Varying an antibody Fv against a YchJ-like protein

The target is the YchJ-like middle NTF2-like domain-containing protein from Corynebacterium.

Target sequence: MSNQVTACPCMTSLPFHECCQPLINFSKIAPTATALMRSRFTAFAIGNPQYLAATWHPLTRPTDLELDPALVWTRLIVHDSTQGGLLDTEGTVDFTACYEFEGSRGKHHERSHFTRVEGLWTYVNGIVT

Starting Fv, with VH and VL each numbered sequentially: VH: QVQLQQSGPRLVRPSQTLSLTCAISGDGSSIRYYAWSWIRQSPSRGLEWLGRTEQFGPISNEYAVSVKSRITVNPDTSRNQFTLQLNSVTPEDTALYYCARGVADGHITIFDYWGQGTLVTVSS VL: QSALTQPASVSGSPGQSITISCTGTSSDIGDYNYVTWYQQHPDKAPKVLLYYDNERASGVSSRFSGSKSGNTASLTISGLQAEDQADYHCSSLEDNDITVFGGGTKLTVL

Predicted complex (target, then binder):
């Protein structure tokens, strides 16, 4: 059993330990809105509500975040983004997150809005279609 | 919007320690969420990166090889500032010293805000 | 560590185009590191001009553009104007960690 090189759930071609793990472990911060969105998808997929709460905009963060263990996130497709770069303070990311729920497959499509709070990229809200 | 304000002495004697402070103010910036560097400039060497501190999670510091044995960069989260200490200075350390905010992603670092600069002269 | 090489000076007349080169090695620019360009007017701190080789910072004129090939990055300024007279610096990461700068280029607008 070798699990030293595990692909990142966020669907980059990188290993988890070179991609989302440093972000989720609070060793590094996401440099862009897209990097934050990918790391949040990974946090959903591995079941890490602490990272999700820490990267949620304070004004929109749920008061009691609980993840449904029956909801299994399986794939992420990033379609497009606007702004959200290293020097930006706002950005959007358009993505589809694929999931399985109680044996059925589904898709969640969202254009998410992100802003920096004191320099940290945070998820604000999004338009689900 | 973000302002970096430098302070510290402008004249330092050889063999002494050069100490500078950079105070960070303005909307949307905290020492915790960026990398913070000292950079100096002289006519003969141009811009020279000296070192940085990062404070998100464990403190992580990195220094240029040329000064690594003499330099310390310290963050002060409670005052939202960071400092430079350069020990055992010589006249070759005479330069215009800047503090700067860095934004990075592993293949690039961008210094998007700079302090006003402090001209430090090392002389007897 | 290696320094990035820039010409010491470049000059041009209003309306002309000029190019400033920035040459590194396989341990910096040639190691898949992006170049940042800074503009510095007299008695001012440097200001970000371009990053990611050719992305303009907010408020930077489209007259400024960048390119990169191998170990060499280039800054091109088209339609030179008097206010473009300044020092220009390039930077890159070296060994994927530390920052190195070029020696700087003084642009004179004649």
């Amino acid at each position: 059993m070798s699990n030293q090189v595990t692909a990142c759930p966020c669907m980059t071609s990188l290993p988890f330990h070179e991609c989302c793990q440093p972000l989720i472990n609070f060793s590094k911060i996401a440099p862009t809105a897209t990097a934050l969105m990918r790391s949040r998808f990974t946090a959903f997929a591995i079941g890490n509500p602490q990272y999700l709460a820490a990267t949620w905009h304070p004004l929109t963060r749920p008061t009691d975040l609980e993840l449904d263990p029956a909801l299994v996130w399986t794939r992420l497709i990033v379609h497009d983004s606007t702004q959200g770069g290293l020097l930006d303070t706002e950005g959007t990311v358009d993505f589809t997150a694929c999931y399985e729920f109680e044996g059925s497959r589904g898709k969640h499509h969202e254009r998410s809005h992100f802003t920096r709070v004191e320099g940290l990229w945070t998820y604000v809200n999004g338009i689900v279609t | 919007q973000v302002q970096l304000q430098q302070s510290g002495p402008r004249l330092v004697r050889p063999s002494q320690t050069l100490s500078l402070t950079c105070a960070i103010s303005g909307d949307g910036s905290s020492i915790r969420y960026y990398a913070w560097s000292w950079i100096r400039q002289s006519p003969s060497r141009g811009l020279e990166w000296l070192g940085r501190t990062e404070q998100f999670g464990p403190i992580s510091n990195e220094y240029a090889v040329s000064v690594k044995s003499r330099i310390t960069v310290n963050p002060d989260t409670s005052r939202n500032q960071f400092t430079l200490q350069l020990n055992s200075v010589t006249p070759e350390d005479t330069a215009l010293y800047y503090c700067a905010r860095g934004v990075a992603d592993g293949h690039i670092t961008i210094f998007d805000y700079w302090g006003q600069g402090t001209l430090v002269t090392v002389s007897s | 560590q290696s320094a990035l090489t820039q010409p010491a000076s470049v000059s041009g007349s209003p309306g002309q185009s000029i190019t400033i080169s920035c040459t590194g090695t396989s341990s910096d620019i040639g190691d898949y590191n992006y170049v940042t360009w800074y503009q510095q007017h007299p008695d001012k701190a440097p200001k970000v001009l371009l990053y990611y080789d050719n992305e303009r910072a907010s408020g930077v004129s489209s007259r400024f553009s960048g390119s990169k090939s191998g170990n060499t990055a280039s800054l091109t300024i088209s339609g030179l104007q008097a206010e473009d007279q300044a020092d220009y610096h390039c930077s890159s990461l070296e060994d994927n960690d530390i920052t190195v700068f070029g020696g700087g280029t003084k642009l004179t607008v004649l």

All the structures and changes in binding described here come from computation, not from measurement.

What does glutamate in place of VH Phe56 do to the starting design, our first reference? Predicted affinity falls. The phenylalanine, in CDR-H2, rests against target Phe26, Lys28 and Ile29, whereas the glutamate variant cannot be placed reliably on the target. A small acid is probably a poor substitute for a ring on this largely nonpolar patch.

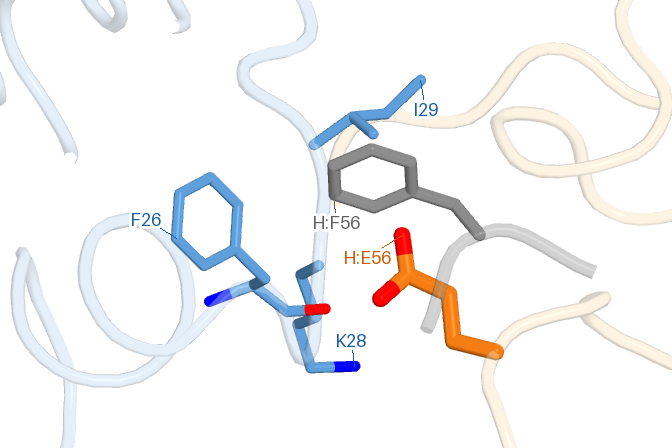
Glutamate (orange) in place of VH Phe56 (gray), with target Phe26, Lys28 and Ile29 in blue. Dashes in these pictures mark polar contacts in a single prediction; the text goes by what most predictions agree on, which may be fewer bonds.

How does isoleucine in place of VH Pro58, in the same loop, fare? It underperforms in silico. The proline has no lasting contact with the target, yet without it the modelled binding arrangement becomes uncertain. Contacts do not explain this, though proline's rigidity may help shape the loop.

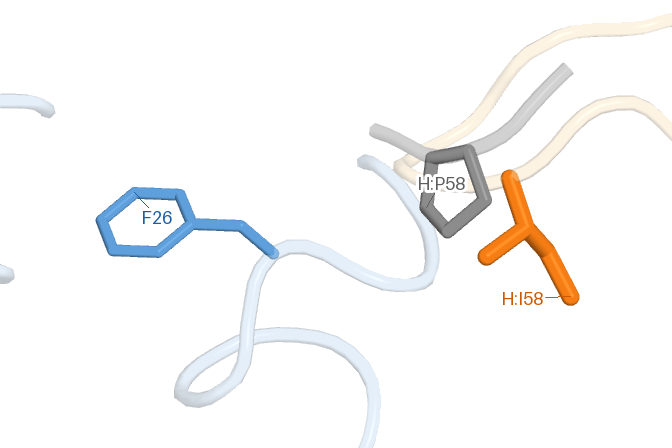
Isoleucine in place of VH Pro58, with target Phe26.

What about asparagine in place of VH Gly28, in CDR-H1? Predicted affinity rises sharply, and this variant becomes the reference. Glycine offers only a hydrogen bond from its backbone to that of target Gly119. Asparagine hydrogen-bonds to the backbone of both Glu118 and Gly119 of the target and nestles against them. Its amide can donate and accept hydrogen bonds, which likely suits the exposed backbone of this loop.

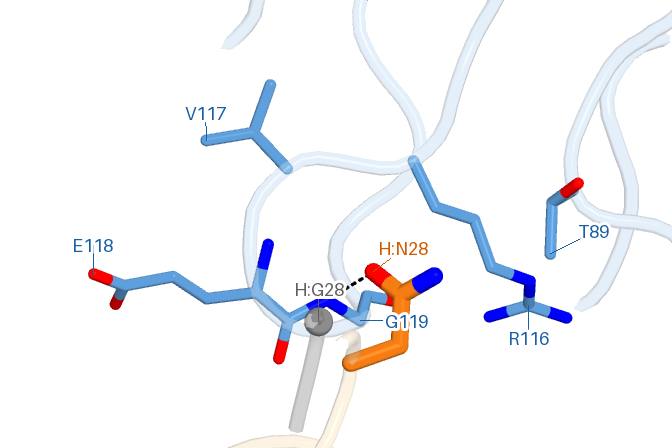
Asparagine in place of VH Gly28, with target residues including Glu118 and Gly119.

Where does serine in place of VH Asn28 lead? This step is expected to hurt, so asparagine stays. Serine still touches target Glu118 but loses the hydrogen bonds and the contact with target Gly119, presumably because it is too short.

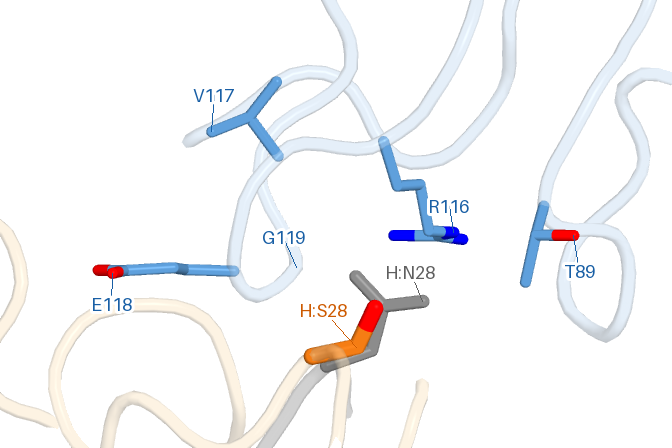
Serine in place of VH Asn28, with target Thr89 and Arg116 through Gly119.

What follows from glutamate in place of VH Tyr34 together with methionine in place of VH Phe56? Predicted affinity falls steeply. In the reference, Tyr34 of CDR-H1 lies against target Gly119, and VH Phe56 covers target Phe26, Lys28 and Ile29. With both rings gone, no dependable model of the complex emerges, and the loss cannot be assigned to either mutation alone.

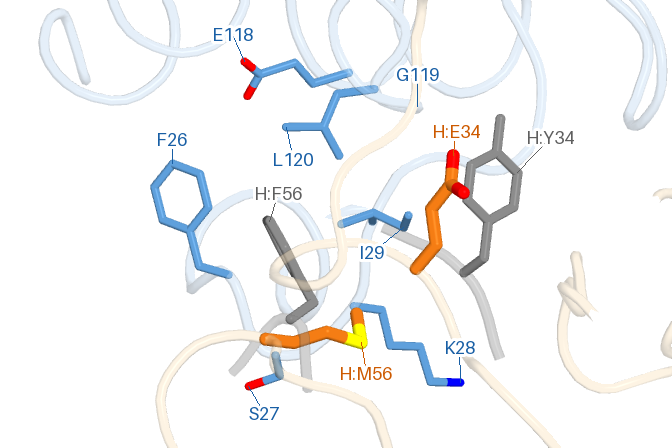
Glutamate in place of VH Tyr34 and methionine in place of VH Phe56, with target Phe26 through Ile29 and Glu118 through Leu120.

And tyrosine in place of VH Phe56? The mutation is predicted to be helpful and joins the reference. Tyrosine meets the same target residues, Phe26, Lys28 and Ile29, so the contacts do not account for the gain. Perhaps a ring with a polar edge suits a patch that is partly open to water.

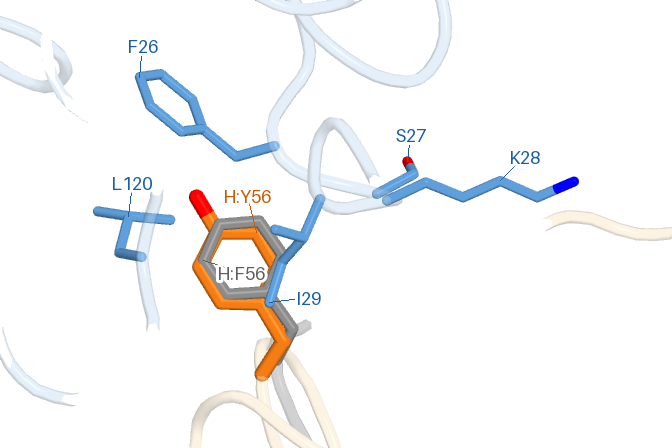
Tyrosine in place of VH Phe56, with target Phe26 through Ile29 and Leu120.

In CDR-H3, what is the effect of tyrosine in place of VH Ala104? It is predicted to be harmful. Alanine only grazes target Pro31 and Leu86, and tyrosine keeps just the faint contact with Pro31. The ring seems to add bulk without finding a surface to settle on.

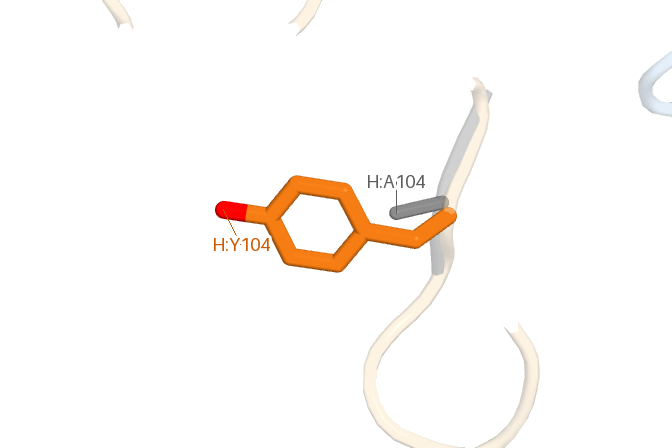
Tyrosine in place of VH Ala104.

How about lysine in place of VH Ala104, combined with aspartate in place of VH Gly106? The pair outperforms the reference in silico, and both are carried forward. Lysine brushes target Pro31 and Leu86, as alanine does. Aspartate forms a salt bridge with target Lys28 where glycine has no stable contact, and nearby VH Val103 gains contact with target Leu87. The charge pairing is a plausible source of the gain, but this step does not separate the two mutations.

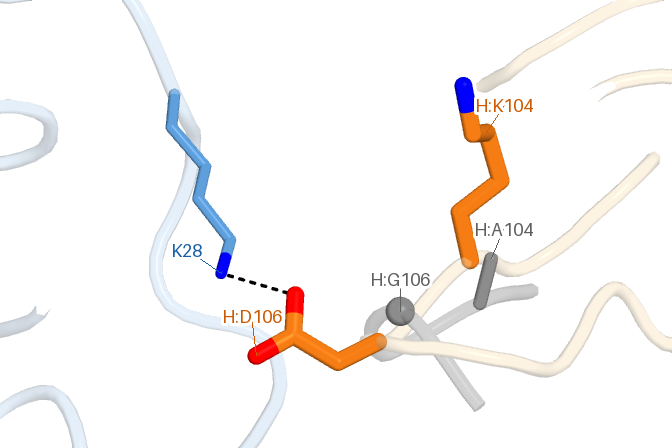
Lysine in place of VH Ala104 and aspartate in place of VH Gly106, with target Lys28.

What happens with arginine in place of VH Tyr56? Predicted affinity falls, and tyrosine is kept. Close contact with target Phe26, Lys28 and Ile29 gives way to glancing contact with target Phe26, Ser27 and Lys28. Arginine lacks the aromatic ring, and its positive charge may be unwelcome beside the lysine.

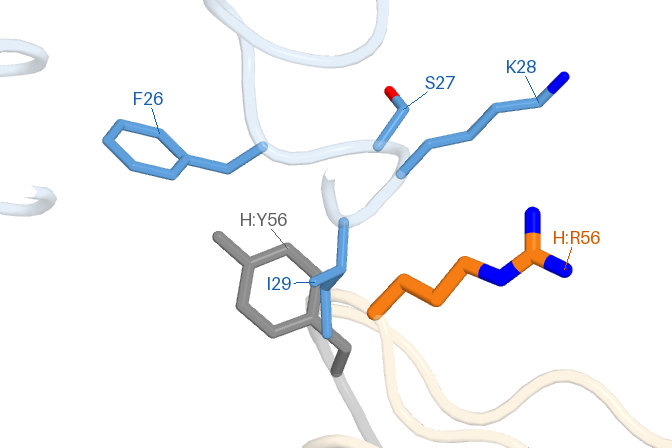
Arginine in place of VH Tyr56, with target Phe26, Ser27, Lys28 and Ile29.

How does aspartate in place of VH Asn28 compare? It underperforms the reference in silico. Aspartate retains the hydrogen bond to the backbone of target Gly119 but loses the one to target Glu118, along with the snug fit against both. Though similar in shape to asparagine, its side chain cannot donate a hydrogen bond, and the glutamate may repel it.

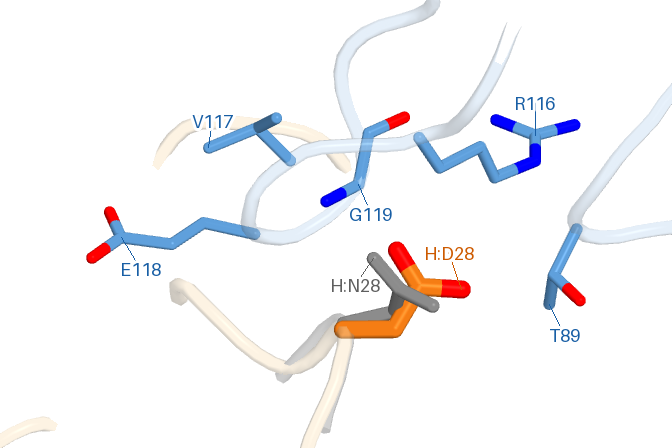
Aspartate in place of VH Asn28, with target residues including Glu118 and Gly119.

What comes of glutamate in place of VH Tyr33 plus isoleucine in place of VL Tyr51? Together they are expected to hurt badly. VH Tyr33, in CDR-H1, spans target Ile29, Glu118, Gly119 and Leu120 in the reference, while the framework residue VL Tyr51 leans on target Leu87. The variant has no trustworthy placement on the target. Losing either ring could matter, and their shares cannot be told apart.

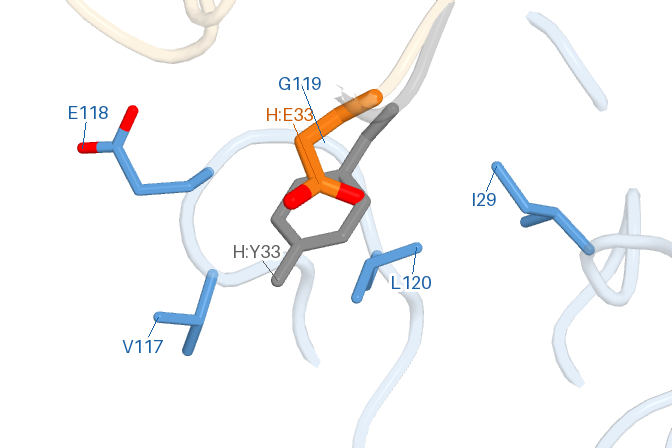
Glutamate in place of VH Tyr33, with target Ile29 and Val117 through Leu120.

In CDR-L2, what does proline in place of VL Ala57 do? It is predicted to be harmless, with no clear benefit, and is not adopted. Alanine makes no consistent contact, whereas proline reaches target Leu87. Meanwhile VH Val103 loses its contact with that leucine, so the two changes may cancel.

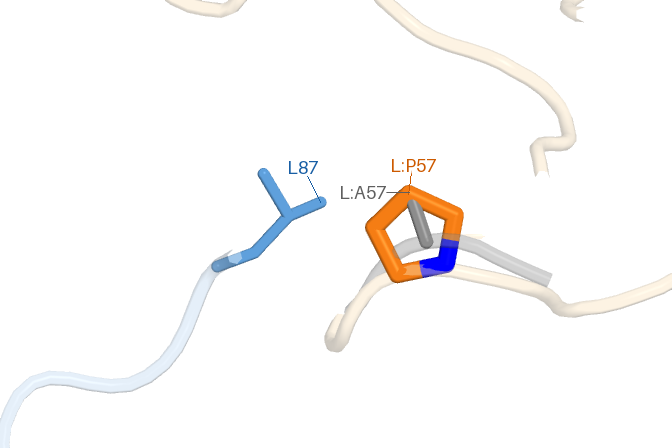
Proline in place of VL Ala57, with target Leu87.

What about methionine in place of VH Val103, in CDR-H3? Predicted affinity falls. Both side chains sit against target Leu86 and Leu87. Elsewhere, VH Tyr34 gains a hydrogen bond to the backbone of target Gly119, while VL Tyr52 loses touch with target Leu86. The longer side chain may shift the fit around the leucines.

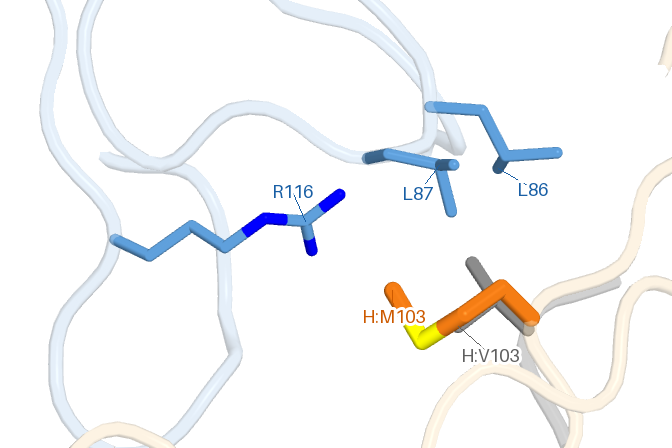
Methionine in place of VH Val103, with target Leu86, Leu87 and Arg116.

Farther along that loop, how does methionine in place of VH Asp105 fare? This step is predicted to be very harmful. Either residue lies against target Pro31 and Leu86, so the contacts leave the large loss unexplained. Aspartate may support the shape of CDR-H3 in a way that a flexible, nonpolar side chain cannot.

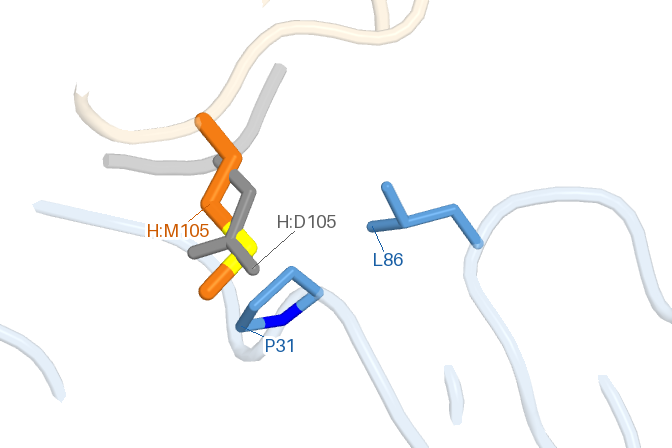
Methionine in place of VH Asp105, with target Pro31 and Leu86.

And methionine in place of VH Tyr56? It is expected to hurt. Methionine holds on to target Ile29 but gives up target Phe26 and Lys28. This suggests that being hydrophobic is not enough here, and that a broad ring covers the patch better.

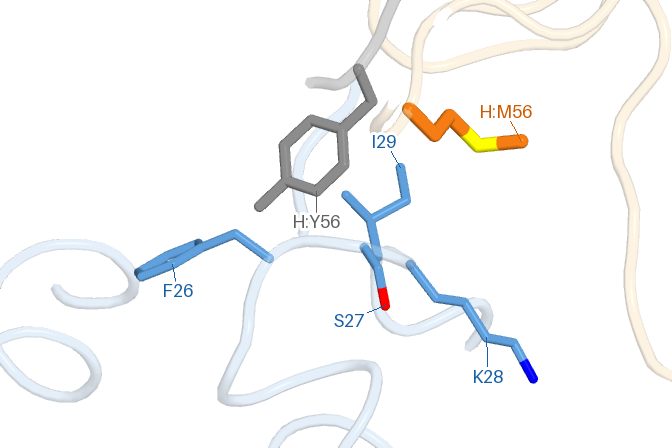
Methionine in place of VH Tyr56, with target Phe26 through Ile29.

What results from tryptophan in place of VH Tyr56? Predicted affinity is about level, and the reference keeps tyrosine. Tryptophan preserves the contacts with target Phe26, Lys28 and Ile29, reaches target Leu120 and hydrogen-bonds to the backbone of target Lys28. The additions bring no clear advantage, so either ring, each bearing a polar group, appears to serve.

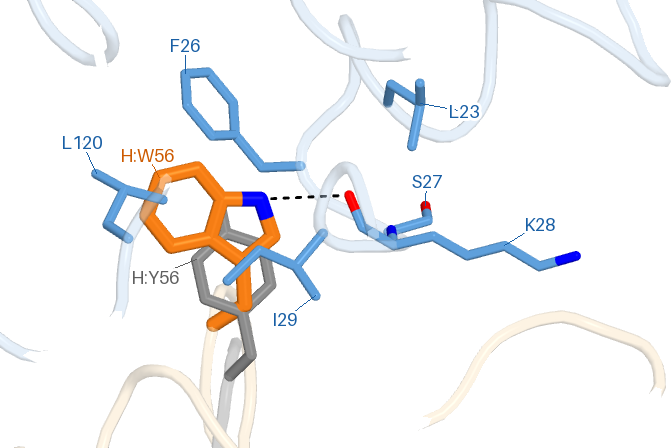
Tryptophan in place of VH Tyr56, with target Leu23, Phe26 through Ile29 and Leu120.

What is the effect of phenylalanine in place of VL Tyr52, in CDR-L2? The mutation is predicted to be harmless but no real help, so the reference stands. Both rings rest on target Leu86, which suggests that the hydroxyl contributes little.

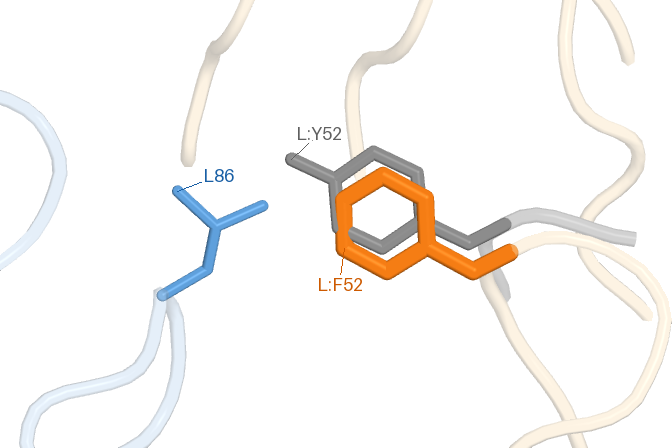
Phenylalanine in place of VL Tyr52, with target Leu86.

The best design of the series carries four VH mutations: asparagine in place of Gly28, tyrosine in place of Phe56, lysine in place of Ala104 and aspartate in place of Gly106. It far outperforms the starting design in silico, and its interface is modelled with confidence.

Its sequence: VH: QVQLQQSGPRLVRPSQTLSLTCAISGDNSSIRYYAWSWIRQSPSRGLEWLGRTEQYGPISNEYAVSVKSRITVNPDTSRNQFTLQLNSVTPEDTALYYCARGVKDDHITIFDYWGQGTLVTVSS VL: QSALTQPASVSGSPGQSITISCTGTSSDIGDYNYVTWYQQHPDKAPKVLLYYDNERASGVSSRFSGSKSGNTASLTISGLQAEDQADYHCSSLEDNDITVFGGGTKLTVL

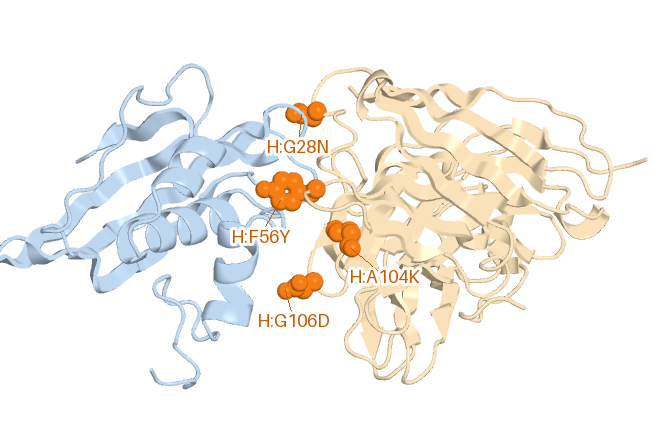
The whole final complex, with the target in pale blue, the binder in pale orange and the side chains that differ from the start as orange spheres.

What, then, does this target want from a binder? At the target's Glu118 and Gly119, the predictions favor a neutral amide that bonds to the backbone: asparagine at VH position 28 rather than glycine, serine or aspartate, with VH Ser30, Tyr33 and Tyr34 also meeting that loop. Over target Phe26, Lys28 and Ile29, they favor tyrosine or tryptophan at VH position 56, and disfavor glutamate, arginine and methionine. They also favor VH Lys104 and Asp106 as a pair, with the acid meeting target Lys28.

Target Leu86 and Leu87 are held by VH Val103, Asp105, Ile110 and Asp112, together with VL Tyr51 and either tyrosine or phenylalanine at VL position 52. Here the predictions prefer the compact VH Val103 and, especially, Asp105 to methionine. They also argue against tyrosine at VH position 104, isoleucine in place of VH Pro58, and paired mutations that strip aromatic rings from the interface.